The target was a polyketide cyclase/dehydrase/lipid transport protein from Bacteroidota.

Target sequence: MKFTCAIDINAPINYVSELFKNPEYLKYHQDGFISKEHLSGTVGSKAAKSKLTYKRLELIETIITNNLPDEFMALYEHKHTTNTMKVNFEALSDTKTKYISEIEYTAFNGFLINVLVKLFPSMFKKQVYKWMQNFKTFCESKYSEQH

Starting nanobody, numbered sequentially along the chain: QVQLVESGGGLVQAGGSLRLSCAASGRTFSKYAMGWFRQAPGKEREIVGAISPSGDSTYYADSVRGRVTISRDYAQNTVYLQMNSLKPEDTAVYYCAAFYIGERNFWEVDEVIIYWGQGTQVTVSS

Predicted starting complex, target first:
Amino acid sequence: MKFTCAIDINAPINYVSELFKNPEYLKYHQDGFISKEHLSGTVGSKAAKSKLTYKRLELIETIITNNLPDEFMALYEHKHTTNTMKVNFEALSDTKTKYISEIEYTAFNGFLINVLVKLFPSMFKKQVYKWMQNFKTFCESKYSEQH
Amino acid sequence: QVQLVESGGGLVQAGGSLRLSCAASGRTFSKYAMGWFRQAPGKEREIVGAISPSGDSTYYADSVRGRVTISRDYAQNTVYLQMNSLKPEDTAVYYCAAFYIGERNFWEVDEVIIYWGQGTQVTVSS
């Protein structure tokens, strides 16, 4: 299952990219975020692994590409799902950024999750879009406070 | 809470047809996804198929695909399993199930409570 989400952010591309890179800001735009723990590799580089912990969710992130603002790509592993996320930022103007996320789910583990995928196909895209909107709101709010 | 009562089981010859019914209690029937499961002797309980709360989406296990149809009647609070071209390997206790996904995310799937009926026996003779 593969899909793309895109939104516009009213902030400069380098500002948006720096907010995306910094794990200290995850708690402000990712619901239930608790911590990001480095596990192996060089922080921020290809093959780096991190454990992301949320109130009801735990993920292992493996970085595939980190060339932000142009491209970030990582593998995310969860008990029930495996997916890739590819993020691209594009400057629309000096103060406006296009945020593009391409998601591919490659595995679903468990009988109920496989039923849910068939019965509720929009559930995954809606969740990604919600988190992208939260990041947009955070970026725009923080940018307007500083400028 | 929901209570589920299955009916329509029995003995049928191979190649025959049978319609199972599941009566659900309560005015919240339309909020539940509904499913049919089966358990043959000495085997794990397995899904047969499921239908979304709205009825717009269905799922069928590969073992029964093309031979079964799930439908639901919101006026009667009932879900049906129409089974055709029955085989001896379809012999099992068939269970109706209800589950409420609501506004949960996929990672919360282990927190979904499944409400089960008591089951109805289907026996397919050769």

All structures and binding effects described here were predicted by a model, not measured in experiments.

## Candidate 1: position 100

The first mutation was tyrosine 100 to asparagine, in the binder's CDR3, where the tyrosine had no lasting contact with the target. Predicted binding was stronger, and this became the parent sequence. Asn100 made no steady contact either, but binder Phe106 gained target Tyr105 while binder Ile101 lost target Phe120. The benefit may have come indirectly, through loop shape.

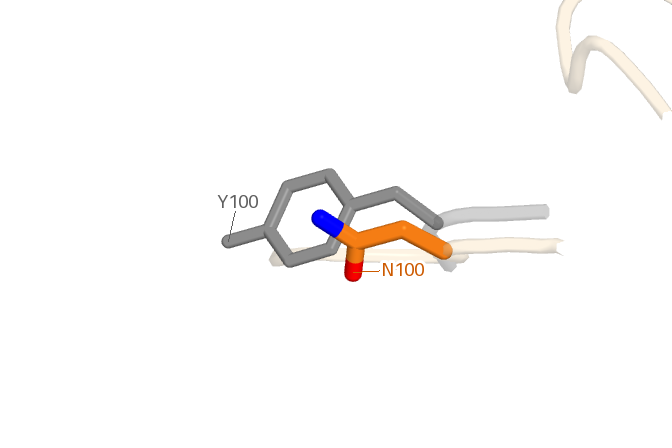
Tyrosine 100 to asparagine, with the old side chain gray and the new one orange; target residues, blue in close-ups, are too distant to appear. Throughout, dashed lines are the polar contacts of just the one model drawn; only those that persist from model to model count as bonds in the text.

## Candidate 2: position 114

In CDR3, isoleucine 114, which lay against target Phe111 and Leu112, was changed to leucine. Predicted affinity hardly moved, so the parent stayed. The leucine kept only Phe111, suggesting that the exact fit here mattered little.

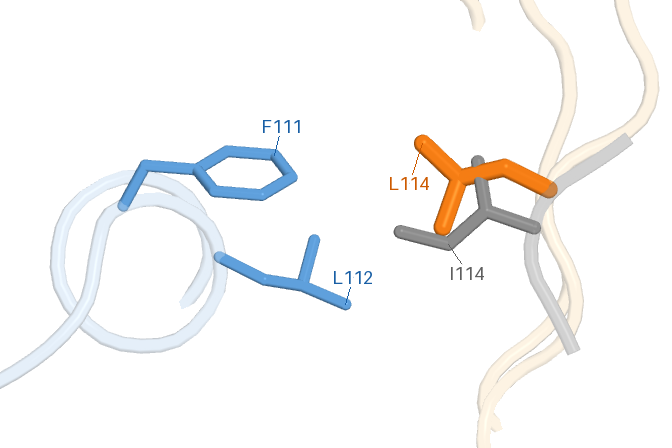
Isoleucine 114 to leucine, beside target Phe111 and Leu112.

## Candidate 3: position 107

Mutating tryptophan 107 to glutamate replaced a CDR3 ring that touched target Arg56, Leu57, His78 and Gln127. Predicted affinity decreased, and the mutation was dropped. Glutamate retained His78 and hydrogen-bonded to Gln127 but lost Arg56 and Leu57. A polar bond probably could not replace the broad indole surface.

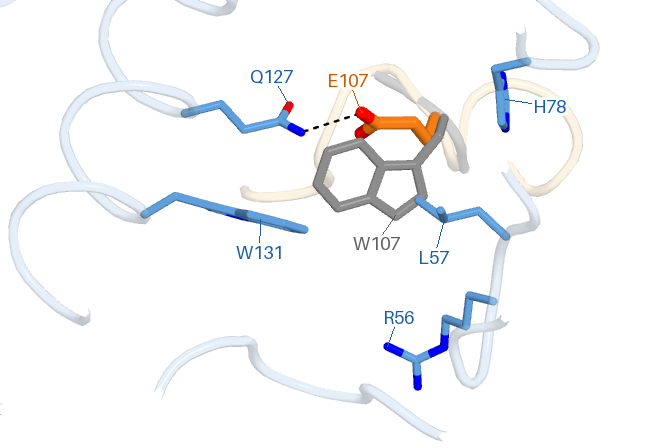
Tryptophan 107 to glutamate, with target Arg56, Leu57, His78, Gln127 and Trp131.

## Candidate 4: positions 28, 33 and 105

This candidate combined threonine 28 to asparagine and alanine 33 to glycine in CDR1 with asparagine 105 to glycine in CDR3. Thr28 had no stable contact, Ala33 grazed target Leu119 and Phe120, and Asn105 brushed target Gln127. By the model, it was far less likely to bind, and it was discarded. The nanobody could not be placed reliably. The glycines may have loosened the loops, though no mutation was isolated.

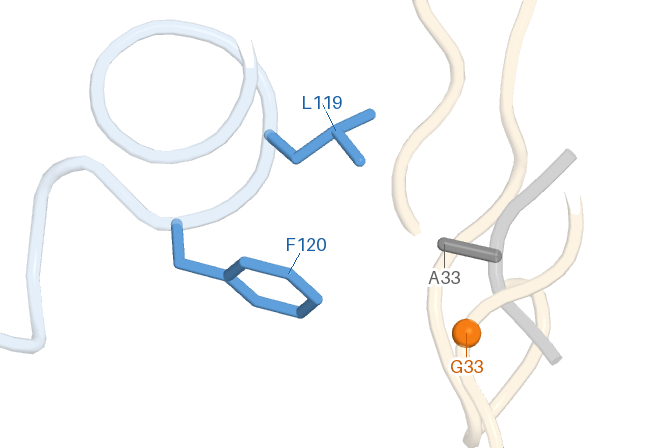
Alanine 33 to glycine, near target Leu119 and Phe120.

## Candidate 5: position 112

The binder's valine 112, a CDR3 residue resting on target Leu112, became leucine. Predicted binding was essentially unchanged, and the parent was retained. The leucine found no steady partner, and contacts gained and lost elsewhere may have balanced out.

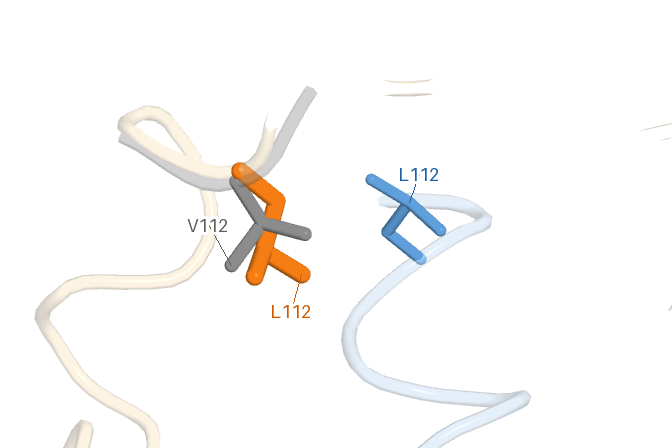
Binder valine 112 to leucine, beside target Leu112.

## Candidate 6: positions 59, 105 and 112

Tyrosine 59 to glutamate in CDR2 came with asparagine 105 to glutamine and valine 112 to tyrosine. The old residues met target Lys118, Gln127 (faintly) and Leu112, respectively. Predicted affinity fell sharply, and none was kept. Glu59 now touched target Leu119, Gln105 hydrogen-bonded to Gln127, and Tyr112 reached target Leu116. Other binder residues lost contacts with target Phe111, Leu112 and Phe120, suggesting disturbed hydrophobic packing without identifying which mutation caused it.

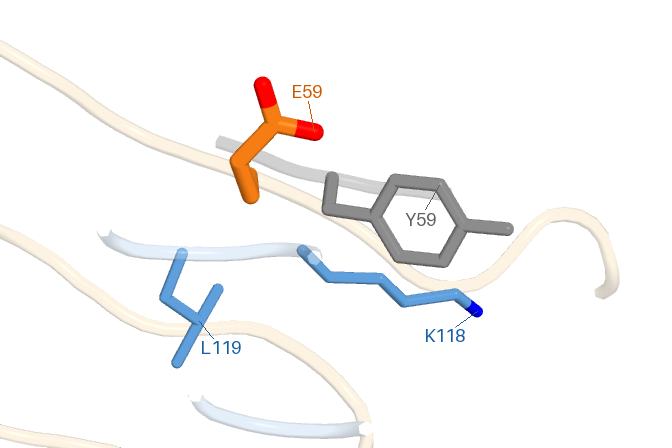
Tyrosine 59 to glutamate, with target Lys118 and Leu119.

## Candidate 7: position 107

Tryptophan 107, still against target Arg56, Leu57, His78 and Gln127, was mutated to threonine. Modelled binding was weaker, so tryptophan stayed. Threonine reached only Leu57. As with glutamate, the smaller side chain seemed unable to span this patch.

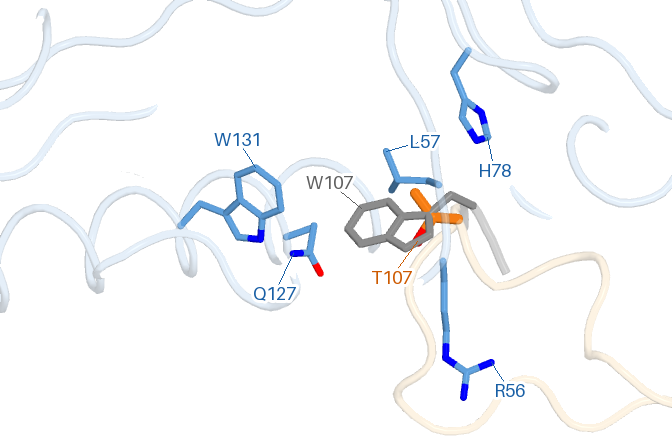
Tryptophan 107 to threonine, with target Arg56, Leu57, His78, Gln127 and Trp131.

## Candidate 8: position 106

Next came phenylalanine 106 to tryptophan, at a CDR3 site surrounded by target Thr81, Tyr105, Ile113 and Phe124. Predicted affinity increased, giving a new parent sequence. Tryptophan exchanged Tyr105 for target His78 and kept the rest. Its larger ring probably filled this partly hydrophobic, partly polar site more completely.

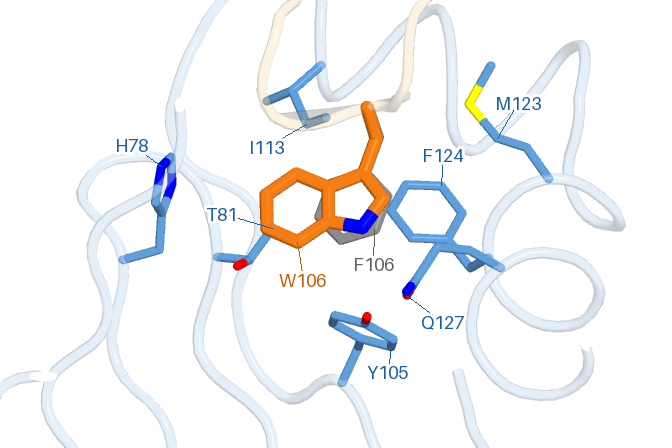
Phenylalanine 106 to tryptophan, among target residues including His78, Thr81, Tyr105, Ile113 and Phe124.

## Candidate 9: position 103

Glutamate 103, a CDR3 residue without a steady target partner, was shortened to aspartate. The model found binding about as likely, and the parent stood. Aspartate also made no lasting contact, consistent with a conservative change outside the binding surface.

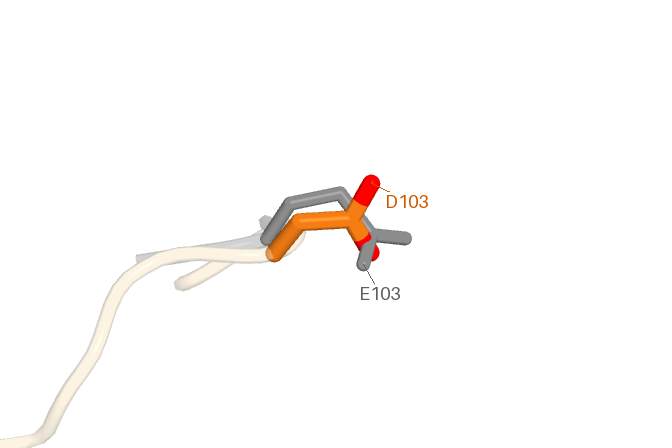
Glutamate 103 to aspartate, with no target residue near enough to draw.

## Candidate 10: position 105

Asparagine 105, which only skimmed target Gln127, became serine. Predicted affinity held level, and the mutation was not adopted. Serine lightly brushed target Met123 and Gln127, so neither side chain appeared to contribute much.

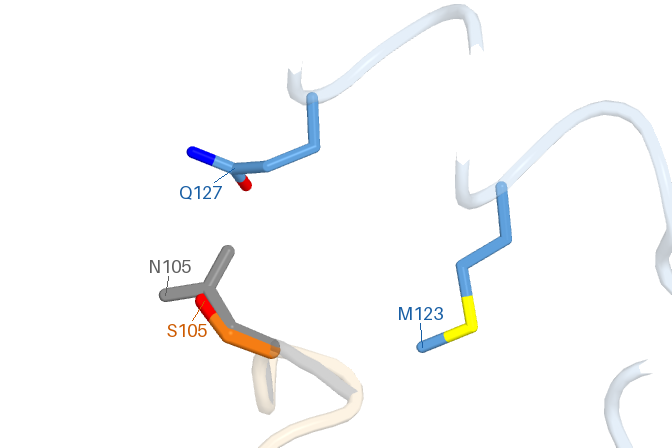
Asparagine 105 to serine, near target Met123 and Gln127.

## Candidate 11: position 101

Isoleucine 101 to valine trimmed a CDR3 side chain touching target Leu116 and Met123. With predicted binding much the same, the parent remained. Valine lay against target Phe120 instead, apparently a fair exchange of hydrophobic partners.

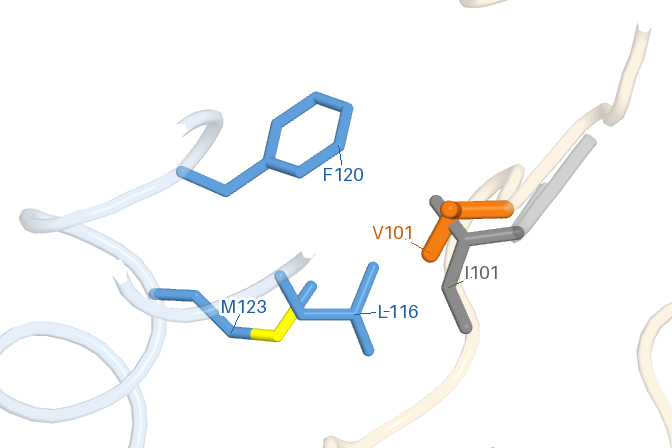
Isoleucine 101 to valine, with target Leu116, Phe120 and Met123.

## Candidate 12: position 112

Binder valine 112 to leucine was tried again, now alongside Trp106, with the valine still touching target Leu112. This time predicted binding was stronger, and the candidate became the parent sequence. Again the leucine had no steady partner, and binder Phe99 lost target Leu112 and Val115. The contacts did not explain the gain, but the differing outcomes suggested a dependence on the residue at 106.

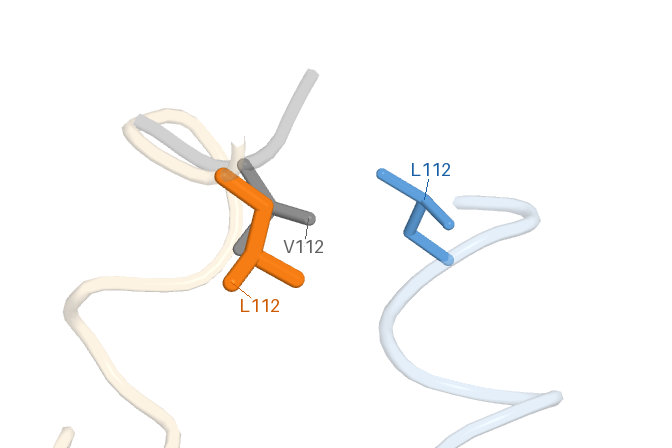
Binder valine 112 to leucine, next to target Leu112.

## Candidate 13: position 108

Glutamate 108 to lysine reversed the charge of a CDR3 residue that formed a salt bridge with target Arg56. Predicted binding was far weaker, and glutamate was retained. Lysine made no stable contact. Losing the ion pair and bringing a positive charge near the arginine was the likely cause.

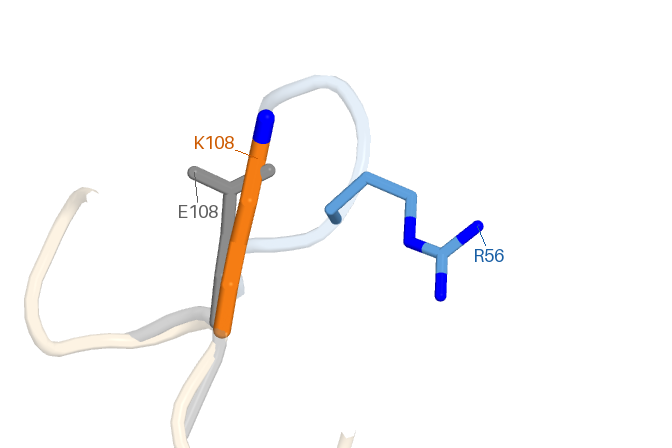
Glutamate 108 to lysine, with target Arg56.

## Candidate 14: positions 52, 57 and 110

Serine 52 to glycine and serine 57 to tyrosine in CDR2 accompanied aspartate 110 to arginine in CDR3. Both serines touched target Leu119, while Asp110 formed a salt bridge with target Lys79 and a hydrogen bond with target His80. Predicted affinity decreased greatly, and the set was rejected. Tyr57 kept Leu119, but Gly52 and Arg110 lost their partners. Charge reversal beside Lys79 was a plausible cause, though inseparable from the CDR2 changes.

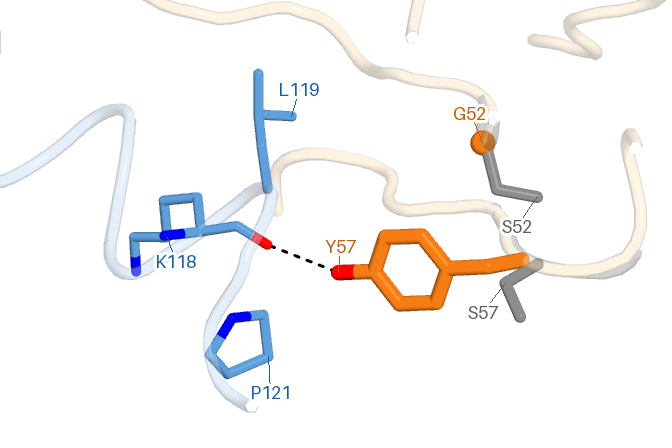
Serine 57 to tyrosine and serine 52 to glycine, with the old binder overlaid on the new pose, near target Lys118, Leu119 and Pro121.

## Candidate 15: position 52

Serine 52, against target Leu119, was changed alone to glutamate. The model made this candidate much less likely to bind, and serine stayed. Glutamate merely grazed target Phe120, while binder Pro53 lost Phe120 and binder Ser57 lost Leu119. A longer, charged side chain probably could not fit where CDR2 closely approached this hydrophobic surface.

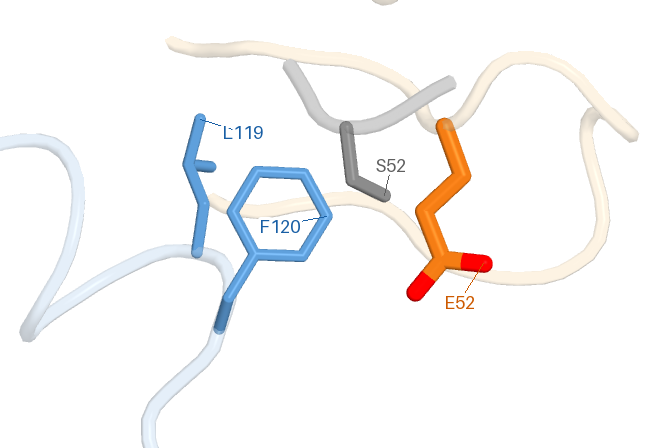
Serine 52 to glutamate, with target Leu119 and Phe120.

## Candidate 16: position 103

Glutamate 103, still lacking a target partner, was again mutated to aspartate, now with leucine at binder position 112. Predicted binding showed no real change, so the parent was kept. Aspartate likewise engaged nothing steadily, and the surrounding contacts held.

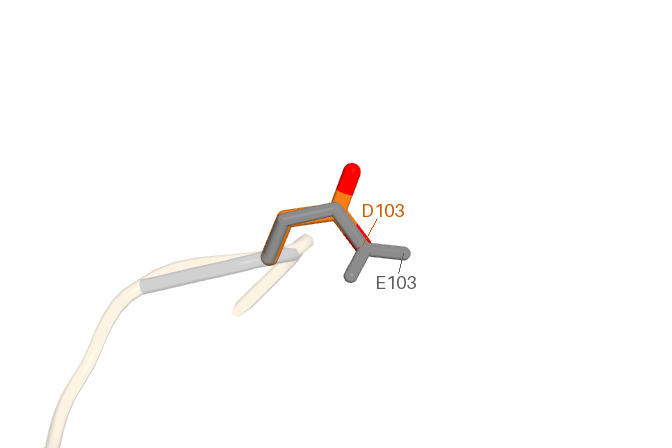
Glutamate 103 to aspartate, with the target too distant to show.

## Candidate 17: positions 28, 103 and 114

This candidate joined threonine 28 to asparagine, glutamate 103 to aspartate and isoleucine 114 to aspartate. Of the old residues, only Ile114 consistently touched the target, at Leu112. Predicted affinity increased, and all three entered the parent sequence. None of the new residues made a lasting contact, but binder Ala33, Phe37 and Tyr59 gained target Phe120, Leu112 and Asn114, respectively, while binder Ala50 and Phe99 lost target Leu119 and Leu116. The nanobody may have settled differently. Asp103 alone had been neutral, and no single mutation could be credited.

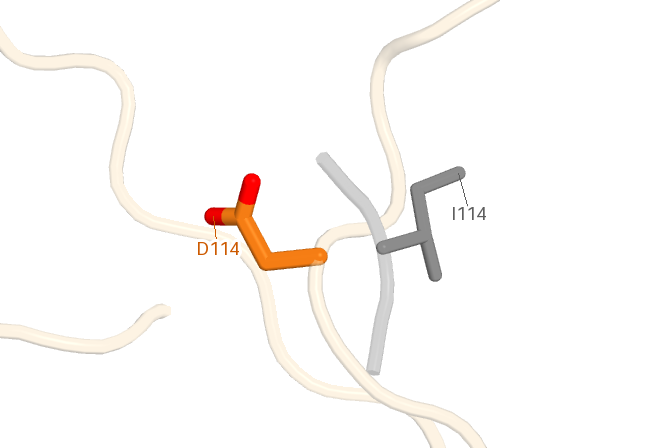
Isoleucine 114 to aspartate, with the old binder overlaid on the new pose and no target residue close enough to draw.

## Candidate 18: positions 101, 106 and 107

Isoleucine 101, tryptophan 106 and tryptophan 107 were each mutated to phenylalanine. Ile101 touched target Phe120 and Met123; Trp106 met target Leu57, His78, Thr81, Ile113, Met123 and Phe124; and Trp107 covered target Arg56, Leu57, Gln127 and Trp131. Modelled binding was much weaker, and the parent stood. Phe101 added target Leu116, but Phe106 gave up Leu57, His78 and Met123 for target Tyr105, and Phe107 reached only Leu57 and His78. Losing the larger rings probably hurt, in line with the earlier single mutations, though Phe101 could have contributed.

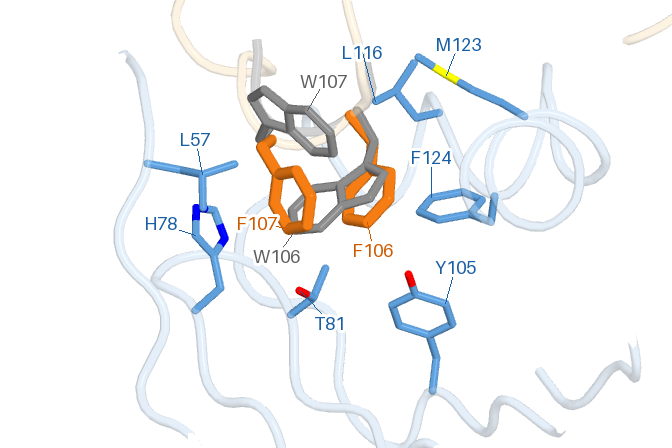
Tryptophans 106 and 107 to phenylalanine, among target residues including Leu57, His78, Thr81, Tyr105 and Phe124.

## The final design

Candidate 17 was the best overall, with far stronger predicted binding than the start and a confidently modelled interface. It carried Asn28, Asn100, Asp103, Trp106, Leu112 and Asp114.

Final sequence: QVQLVESGGGLVQAGGSLRLSCAASGRNFSKYAMGWFRQAPGKEREIVGAISPSGDSTYYADSVRGRVTISRDYAQNTVYLQMNSLKPEDTAVYYCAAFNIGDRNWWEVDELIDYWGQGTQVTVSS

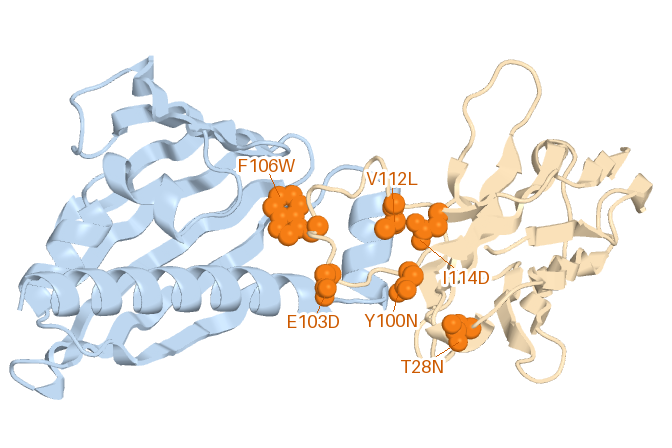
The final complex, with the target pale blue, the binder pale orange and the side chains that differ from the start as orange spheres.

## What the target wants

The predictions favored large aromatic rings at binder positions 106 and 107, with tryptophan the best tried at both. They also favored acidic residues nearby: Glu108 against target Arg56 and, on less direct evidence, Asp110 against target Lys79 and His80.

The target's largely hydrophobic stretch from Phe111 to Phe120 was covered by nonpolar binder residues, including framework Phe37 and Ile47 and CDR3 Phe99, Ile101 and Val109, together with CDR2's compact Ser52, Pro53 and Ser57 and aromatic Tyr59. Asn100 and, alongside Trp106, the binder's Leu112 seemed to help indirectly, while positions 101, 103, 105 and 114 tolerated conservative changes.

By the model, the things to avoid were smaller side chains at 106 or 107, positive charge at 108 and probably 110, and a long, charged residue at 52.